# Shaping a minibinder for a VapC toxin surface

The site on this bacterial VapC family toxin, from a type II toxin-antitoxin system, poses a problem of mixed chemistry. Its largely helical surface sets hydrophobic side chains beside charged ones and exposed backbone, so a binder has to cover nonpolar patches without stranding polar groups away from water.

Target sequence: MFLLDTNICIFLIKKKNQILIDKINKNYNKGIFISTLTLAELEFGIQNSEQKEKNRISLIEFLTIFDVLPFEERDTQAFGIIKADLRKSGNLISSIDALLAAQAISRNLIFITNNTKEFKRVKNLIFEDWSQ

Starting minibinder, 75 residues: MTVEEYLEELYEIVETESKEKAKLEGKGLFKEIIAQFGKDSEELKEYKKEFQKIVRENGIPVILSKEQIKEAEAQ

The two are predicted to dock like this:
């Protein structure tokens, strides 16, 4: 089962990458989730946009396809471990990216991202880039 | 309409239309259900669950390409 990062969701909403679309269609039956953390980022993107109504409709339509996975108390321990490890190694990763990685590890999900340089720094994270 | 009537319409669409057109029309019913019952309604949750099941079972594309959308809309 898979967890999508925010940039991947944006590409899918815009239908911007045929390789990614094909991968989603092929793997849909294996279970594909969107985090509430990603939903929060997409909600910020709507409020920050010049086309709020259009982008609201796009998000609603996108969410008909995928199940939303809440970030929960059970994910918090993995976040603590990730942040401590990254601080110890001097690596800088945003708190949102660390929370997403924590959820993927805690739930045994394969994380789908195009930002492989950032996420390769996270110990024990299994990730794939479906955009290439 | 009731959610049961929307589901009956969805099943007919899946039986009678191309996979691409079934995706577009099935998505169109989401808009009607949202307008009638609201985006947080139990009716929408039930329709979403069954729509996702039908997509999995009938090989309906989860995401249409821009070309597929254009072709399906050109009726």
């Amino acid at each position: 089962m898979f967890l999508l990062d925010t940039n991947i969701c944006i590409f899918l909403i815009k239908k911007k990458n045929q390789i990614l679309i094909d991968k989603i269609n092929k793997n849909y039956n294996k279970g594909i989730f969107i985090s509430t953390l990603t939903l929060a980022e997409l909600e910020f993107g709507i409020q920050n946009s010049e086309q709020k109504e259009k982008n609201r409709i796009s998000l609603i339509e996108f969410l008909t396809i995928f199940d939303v996975l809440p970030f929960e108390e059970r994910d918090t321990q993995a976040f603590g471990i990730i942040k401590a490890d990254l601080r110890k190694s001097g690596n800088l990763i945003s708190s949102i990216d660390a929370l997403l990685a924590a959820q993927a590890i805690s739930r045994n999900l394969i994380f789908i991202t195009n930002n492989t340089k950032e996420f390769k720094r996270v110990k024990n994270l299994i990730f794939e880039d479906w955009s290439q | 309409m009731t959610v049961e009537e929307y589901l009956e319409e969805l099943y007919e669409i899946v039986e009678t239309e191309s996979k691409e057109k079934a995706k577009l029309e099935g998505k169109g019913l989401f808009k009607e259900i949202i307008a009638q019952f609201g985006k947080d309604s139990e009716e929408l949750k039930e329709y979403k669950k069954e729509f996702q099941k039908i997509v999995r079972e009938n090989g309906i594309p989860v995401i249409l390409s821009k070309e597929q959308i254009k072709e399906a809309e050109a009726q």

All structures and binding effects here are model predictions, and experiments might show otherwise. Each candidate is made from and compared with the reference, the best design so far, which is initially the starting sequence. Residues belong to the binder unless labelled as the target's.

## The helical face and the loop

K31Y, in helix 2, ranks level with the reference. Tyrosine replaces the salt bridge to target E61 with a hydrogen bond and rests against target I57, plausibly an even trade.

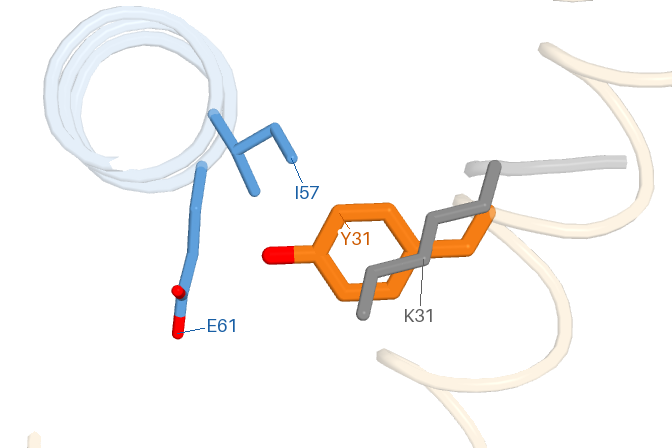
K31Y near target I57 and E61, with the old side chain gray, the new one orange and target residues blue. These views use one predicted model apiece and draw its polar contacts as dashes; some don't hold up in repeat predictions, and the text doesn't count them.

I63M, in the loop after helix 3, leaves predicted binding about the same. Methionine keeps the backbone hydrogen bond to target N25 and the packing with target L12 and I24, exchanging target I21 for I65. A flexible hydrophobic chain seems an adequate substitute.

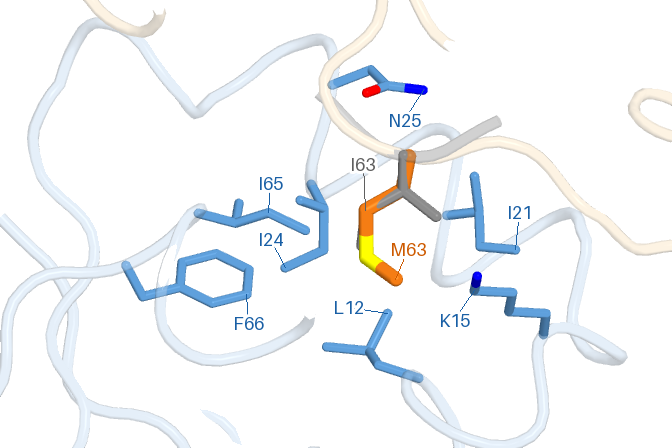
I63M among target L12, I21, I24, N25 and I65.

K48M, in helix 3, is expected neither to help nor to hurt. Hydrogen bonds to the backbone of target L63 and F66 disappear, as does the K31 salt bridge. Methionine reaches target I60 as well as T64, which may compensate.

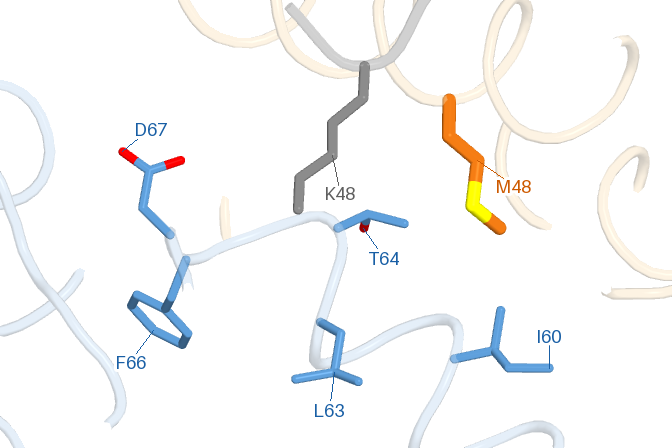
K48M beside target I60, L63, T64 and F66.

The loop mutation L64F is predicted to bind more weakly. Leucine only grazes target K15, and the candidate cannot be placed reliably, so the contacts leave the loss unexplained.

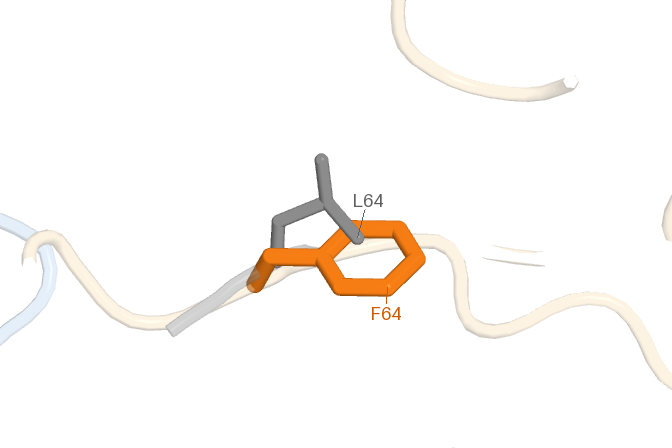
L64F, with no target residue close enough to draw.

I63K is expected to be a much weaker binder. Its bound arrangement is uncertain, but isoleucine lies among target L12, I21 and I24, where burying a charge would probably be costly.

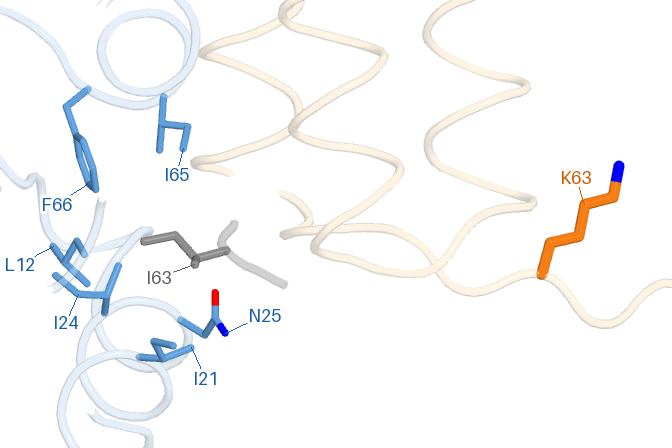
I63K laid onto the reference pose, among target L12, I21, I24 and N25.

## Helix 3 and the target's exposed backbone

Together, E12K and Q52K rank about even with the reference. Position 12, in helix 1, has no lasting target contact with either side chain. In helix 3, Q52 hydrogen-bonds to the backbone of target T64 and I65, whereas lysine lies against them and forms a salt bridge with target D67. That pairing may offset the hydrogen bonds lost here and at K48.

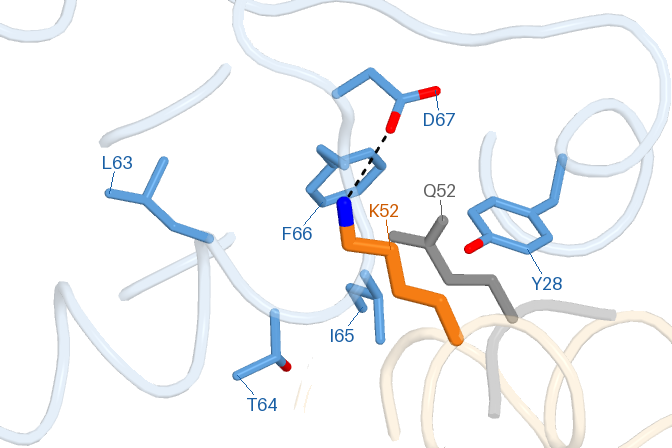
Q52K near target T64, I65 and D67.

Pairing Q52K with the loop mutation S65T makes no appreciable difference to predicted binding. Lysine again pairs with target D67, and threonine meets target I21 where serine only brushed target Q18. I63 loses touch with target L12 and I24, so gains and losses may cancel.

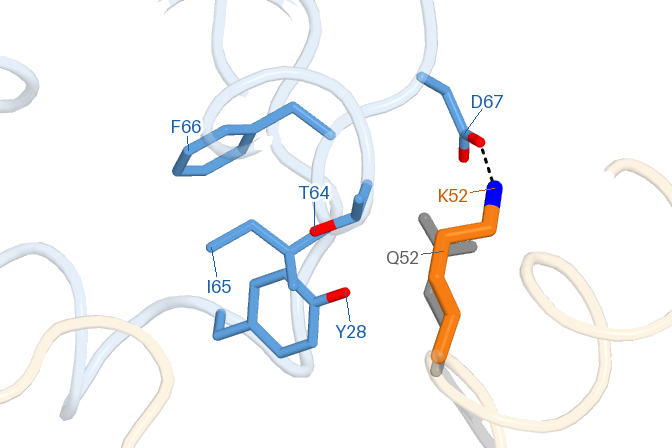
Q52K beside target Y28, T64, I65 and D67.

## Helix 2 and the loop's hydrophobic patch

F30L, in helix 2, is predicted to bind about as tightly as the reference. Leucine retains contact with target T64 and adds target E61, suggesting that a ring is not essential.

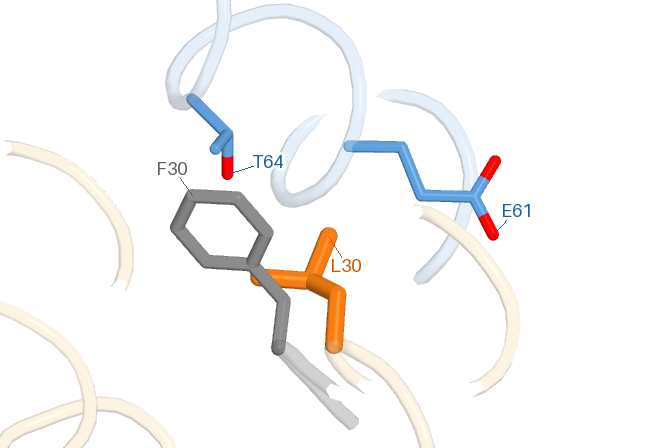
F30L against target E61 and T64.

F30Q is expected to hurt. No dependable model of the complex emerges, but a polar amide may be a poor replacement for the nonpolar cover over target T64.

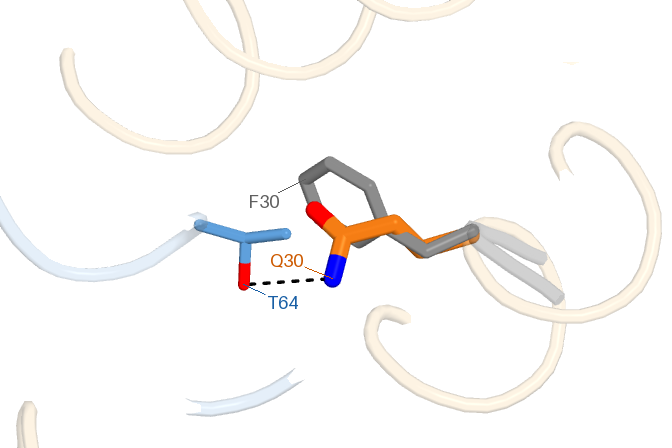
F30Q next to target T64.

The candidate with R56G and I63V ranks far lower, and its placement is unresolved. Glycine removes a side chain that lies against target Y28 and N29 and may loosen helix 3, while valine shortens the reach toward target L12, I21 and I24. Either could be responsible.

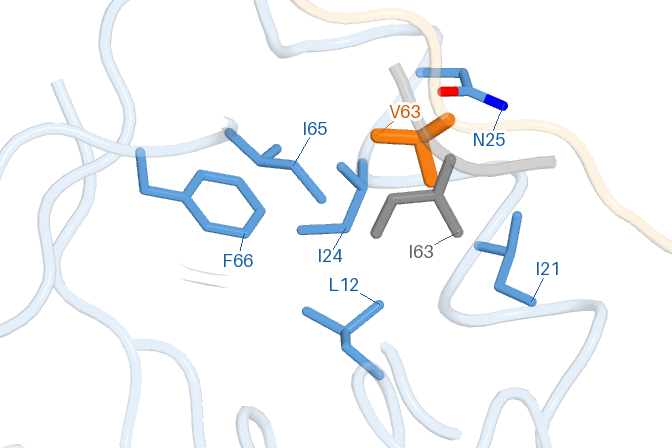
I63V among target L12, I21, I24 and N25.

Q52M with I63F is predicted to bind more weakly. Methionine cannot reproduce glutamine's hydrogen bonds to the target backbone, and phenylalanine may fit isoleucine's patch poorly. Without a trustworthy structure or separate mutations, both explanations remain tentative.

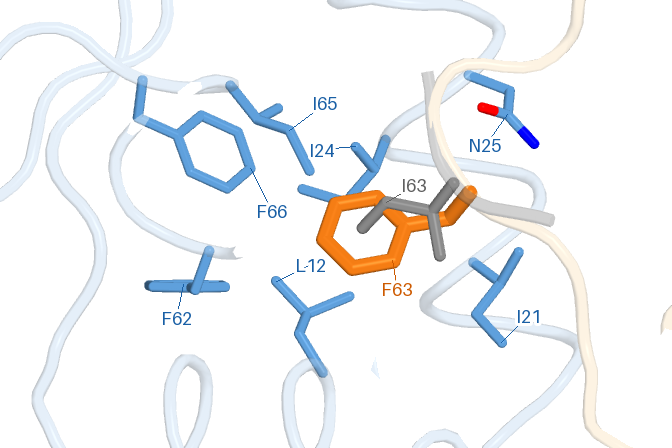
I63F near target L12, I21, I24 and F62.

F30W combined with K31R leaves the ranking essentially unchanged. Tryptophan adds target I60 to the contact with target T64, and arginine preserves the salt bridge to target E61 without lysine's packing. Both retain their position's general chemistry, which may explain the tolerance.

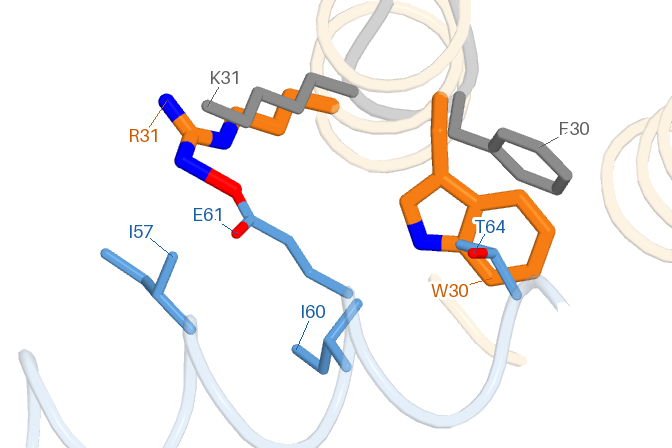
F30W and K31R facing target I57, I60, E61 and T64.

With K27I, in helix 2, the binder is predicted to bind much more tightly, and this candidate becomes the reference. Isoleucine gives up a salt bridge to target E61 but still lies against it and also reaches target T64. F30 gains target I60, and F51 settles against target T64 and I65, although Q52 and I63 shed some contacts. With K31 already pairing with target E61, compact nonpolar packing is probably worth more here than another charge.

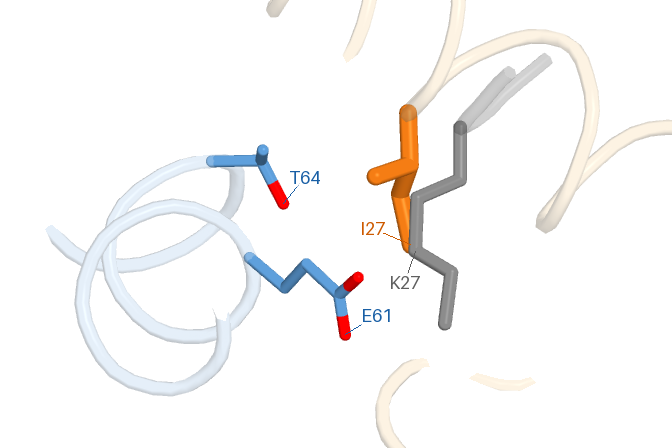
K27I against target E61 and T64.

Adding K31F and I63F is expected to give a far weaker binder. F31 spreads over target I57, I60 and E61 but removes the remaining salt bridge to that glutamate. F63 keeps target I21 and trades target F66 for L12, F62 and I65, while I27 loses target T64. An unpaired charge or an awkward ring could outweigh the added packing, but the effects cannot be separated.

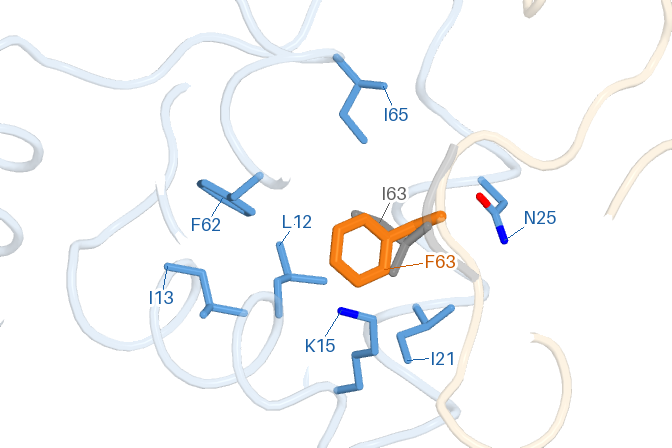
I63F among target L12, I21, N25, F62 and I65.

F30Y ranks higher and is carried forward alongside K27I. Tyrosine touches target I60 and T64 just as phenylalanine does, so the contacts do not explain the gain. Its hydroxyl may suit a partly exposed position while the ring preserves packing.

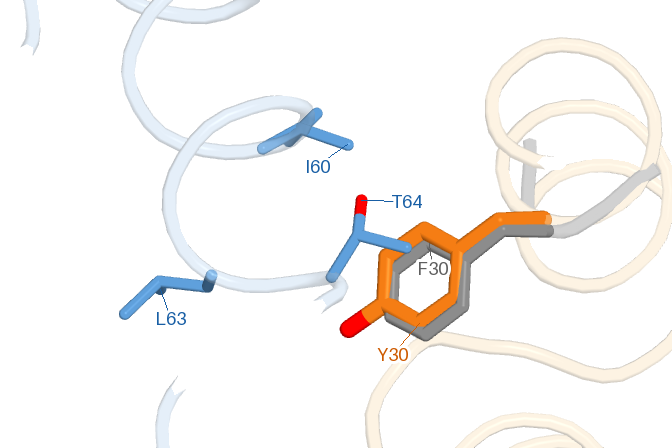
F30Y beside target I60, L63 and T64.

K23L and I34L, both in helix 2, are together expected to help, and both enter the reference. L23 skims target I65, where lysine had no persistent contact, and L34 sits against target I60, which isoleucine only grazed. Broader nonpolar coverage is a plausible reason, though neither mutation can be credited alone.

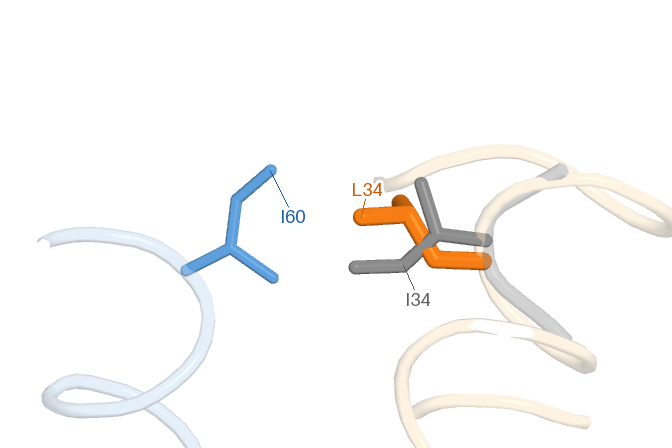
I34L next to target I60.

Y30Q with R56H is predicted to bind far more weakly. Glutamine gains a hydrogen bond to target T64 but loses target I60, while histidine keeps target N29 and loses target Y28. Reduced packing at either position could account for the drop, and the earlier F30Q result makes glutamine a likely contributor.

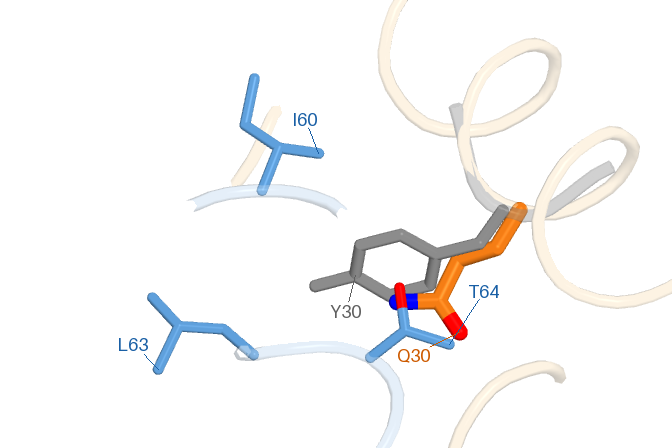
Y30Q near target I60, L63 and T64.

## Helix 3 and the adjoining loop

Q52K on its own ranks about the same as the reference. Glutamine's hydrogen bonds to target D67 and the backbone of target T64 and I65 give way to a salt bridge with target D67 and packing against target I65. The two arrangements appear comparable.

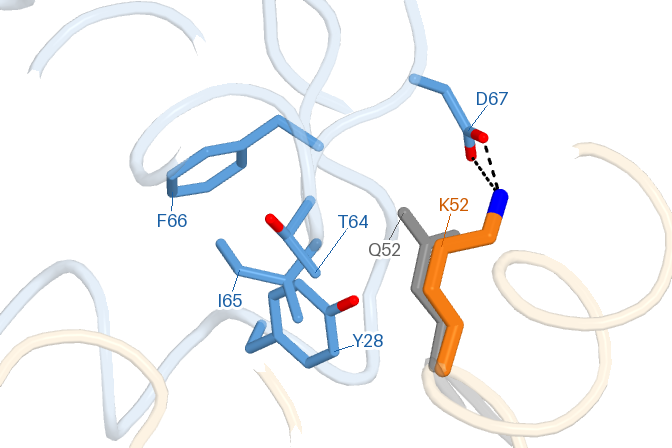
Q52K facing target T64, I65 and D67.

The loop pair V62L and S65L is expected to hurt greatly. L62 keeps valine's contacts with target N25, Y28 and I65, while L65 presses against target Q18 and I21, where serine made little contact. However, the binder shifts, V55 leaves target Y28, and K66 approaches the like-charged target K16. Extra bulk at either position may drive the displacement.

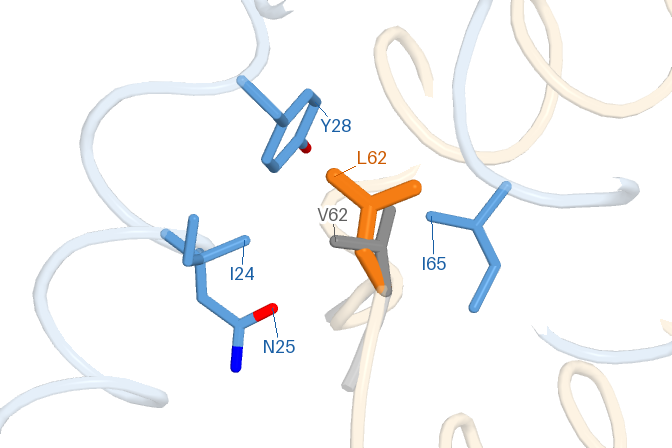
V62L among target I24, N25, Y28 and I65.

## The whole interface

The best design carries K23L, K27I, F30Y and I34L, all in helix 2. It is predicted to bind much more tightly than the start, with a confidently modelled interface.

Final sequence: MTVEEYLEELYEIVETESKEKALLEGIGLYKEILAQFGKDSEELKEYKKEFQKIVRENGIPVILSKEQIKEAEAQ

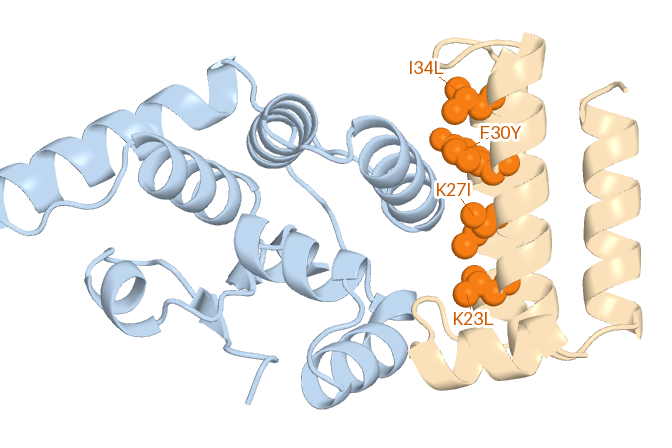
The whole final complex, with the target pale blue, the binder pale orange and side chains that differ from the start as orange spheres.

The predictions favor a largely nonpolar helix 2 face over target I60, T64 and I65: isoleucine at 27, tyrosine at 30, and leucines at 23 and 34, supported only as a pair. Beside it, position 31 appears best kept as a polar partner for target E61. In helix 3, F51 rests on target T64, V55 and R56 cover target Y28, and K48 and Q52 hydrogen-bond to the target backbone, though methionine at 48 and lysine at 52 are tolerated.

In the loop, the models favor V62 and a nonaromatic hydrophobic residue at 63, isoleucine or methionine, with both backbones bonded to target N25. They argue against lysine at 63, glutamine at 30 and phenylalanine at 64. On the less certain evidence of paired mutations, they also discourage valine or phenylalanine at 63, replacing R56 with glycine or histidine, and enlarging positions 62 and 65 together.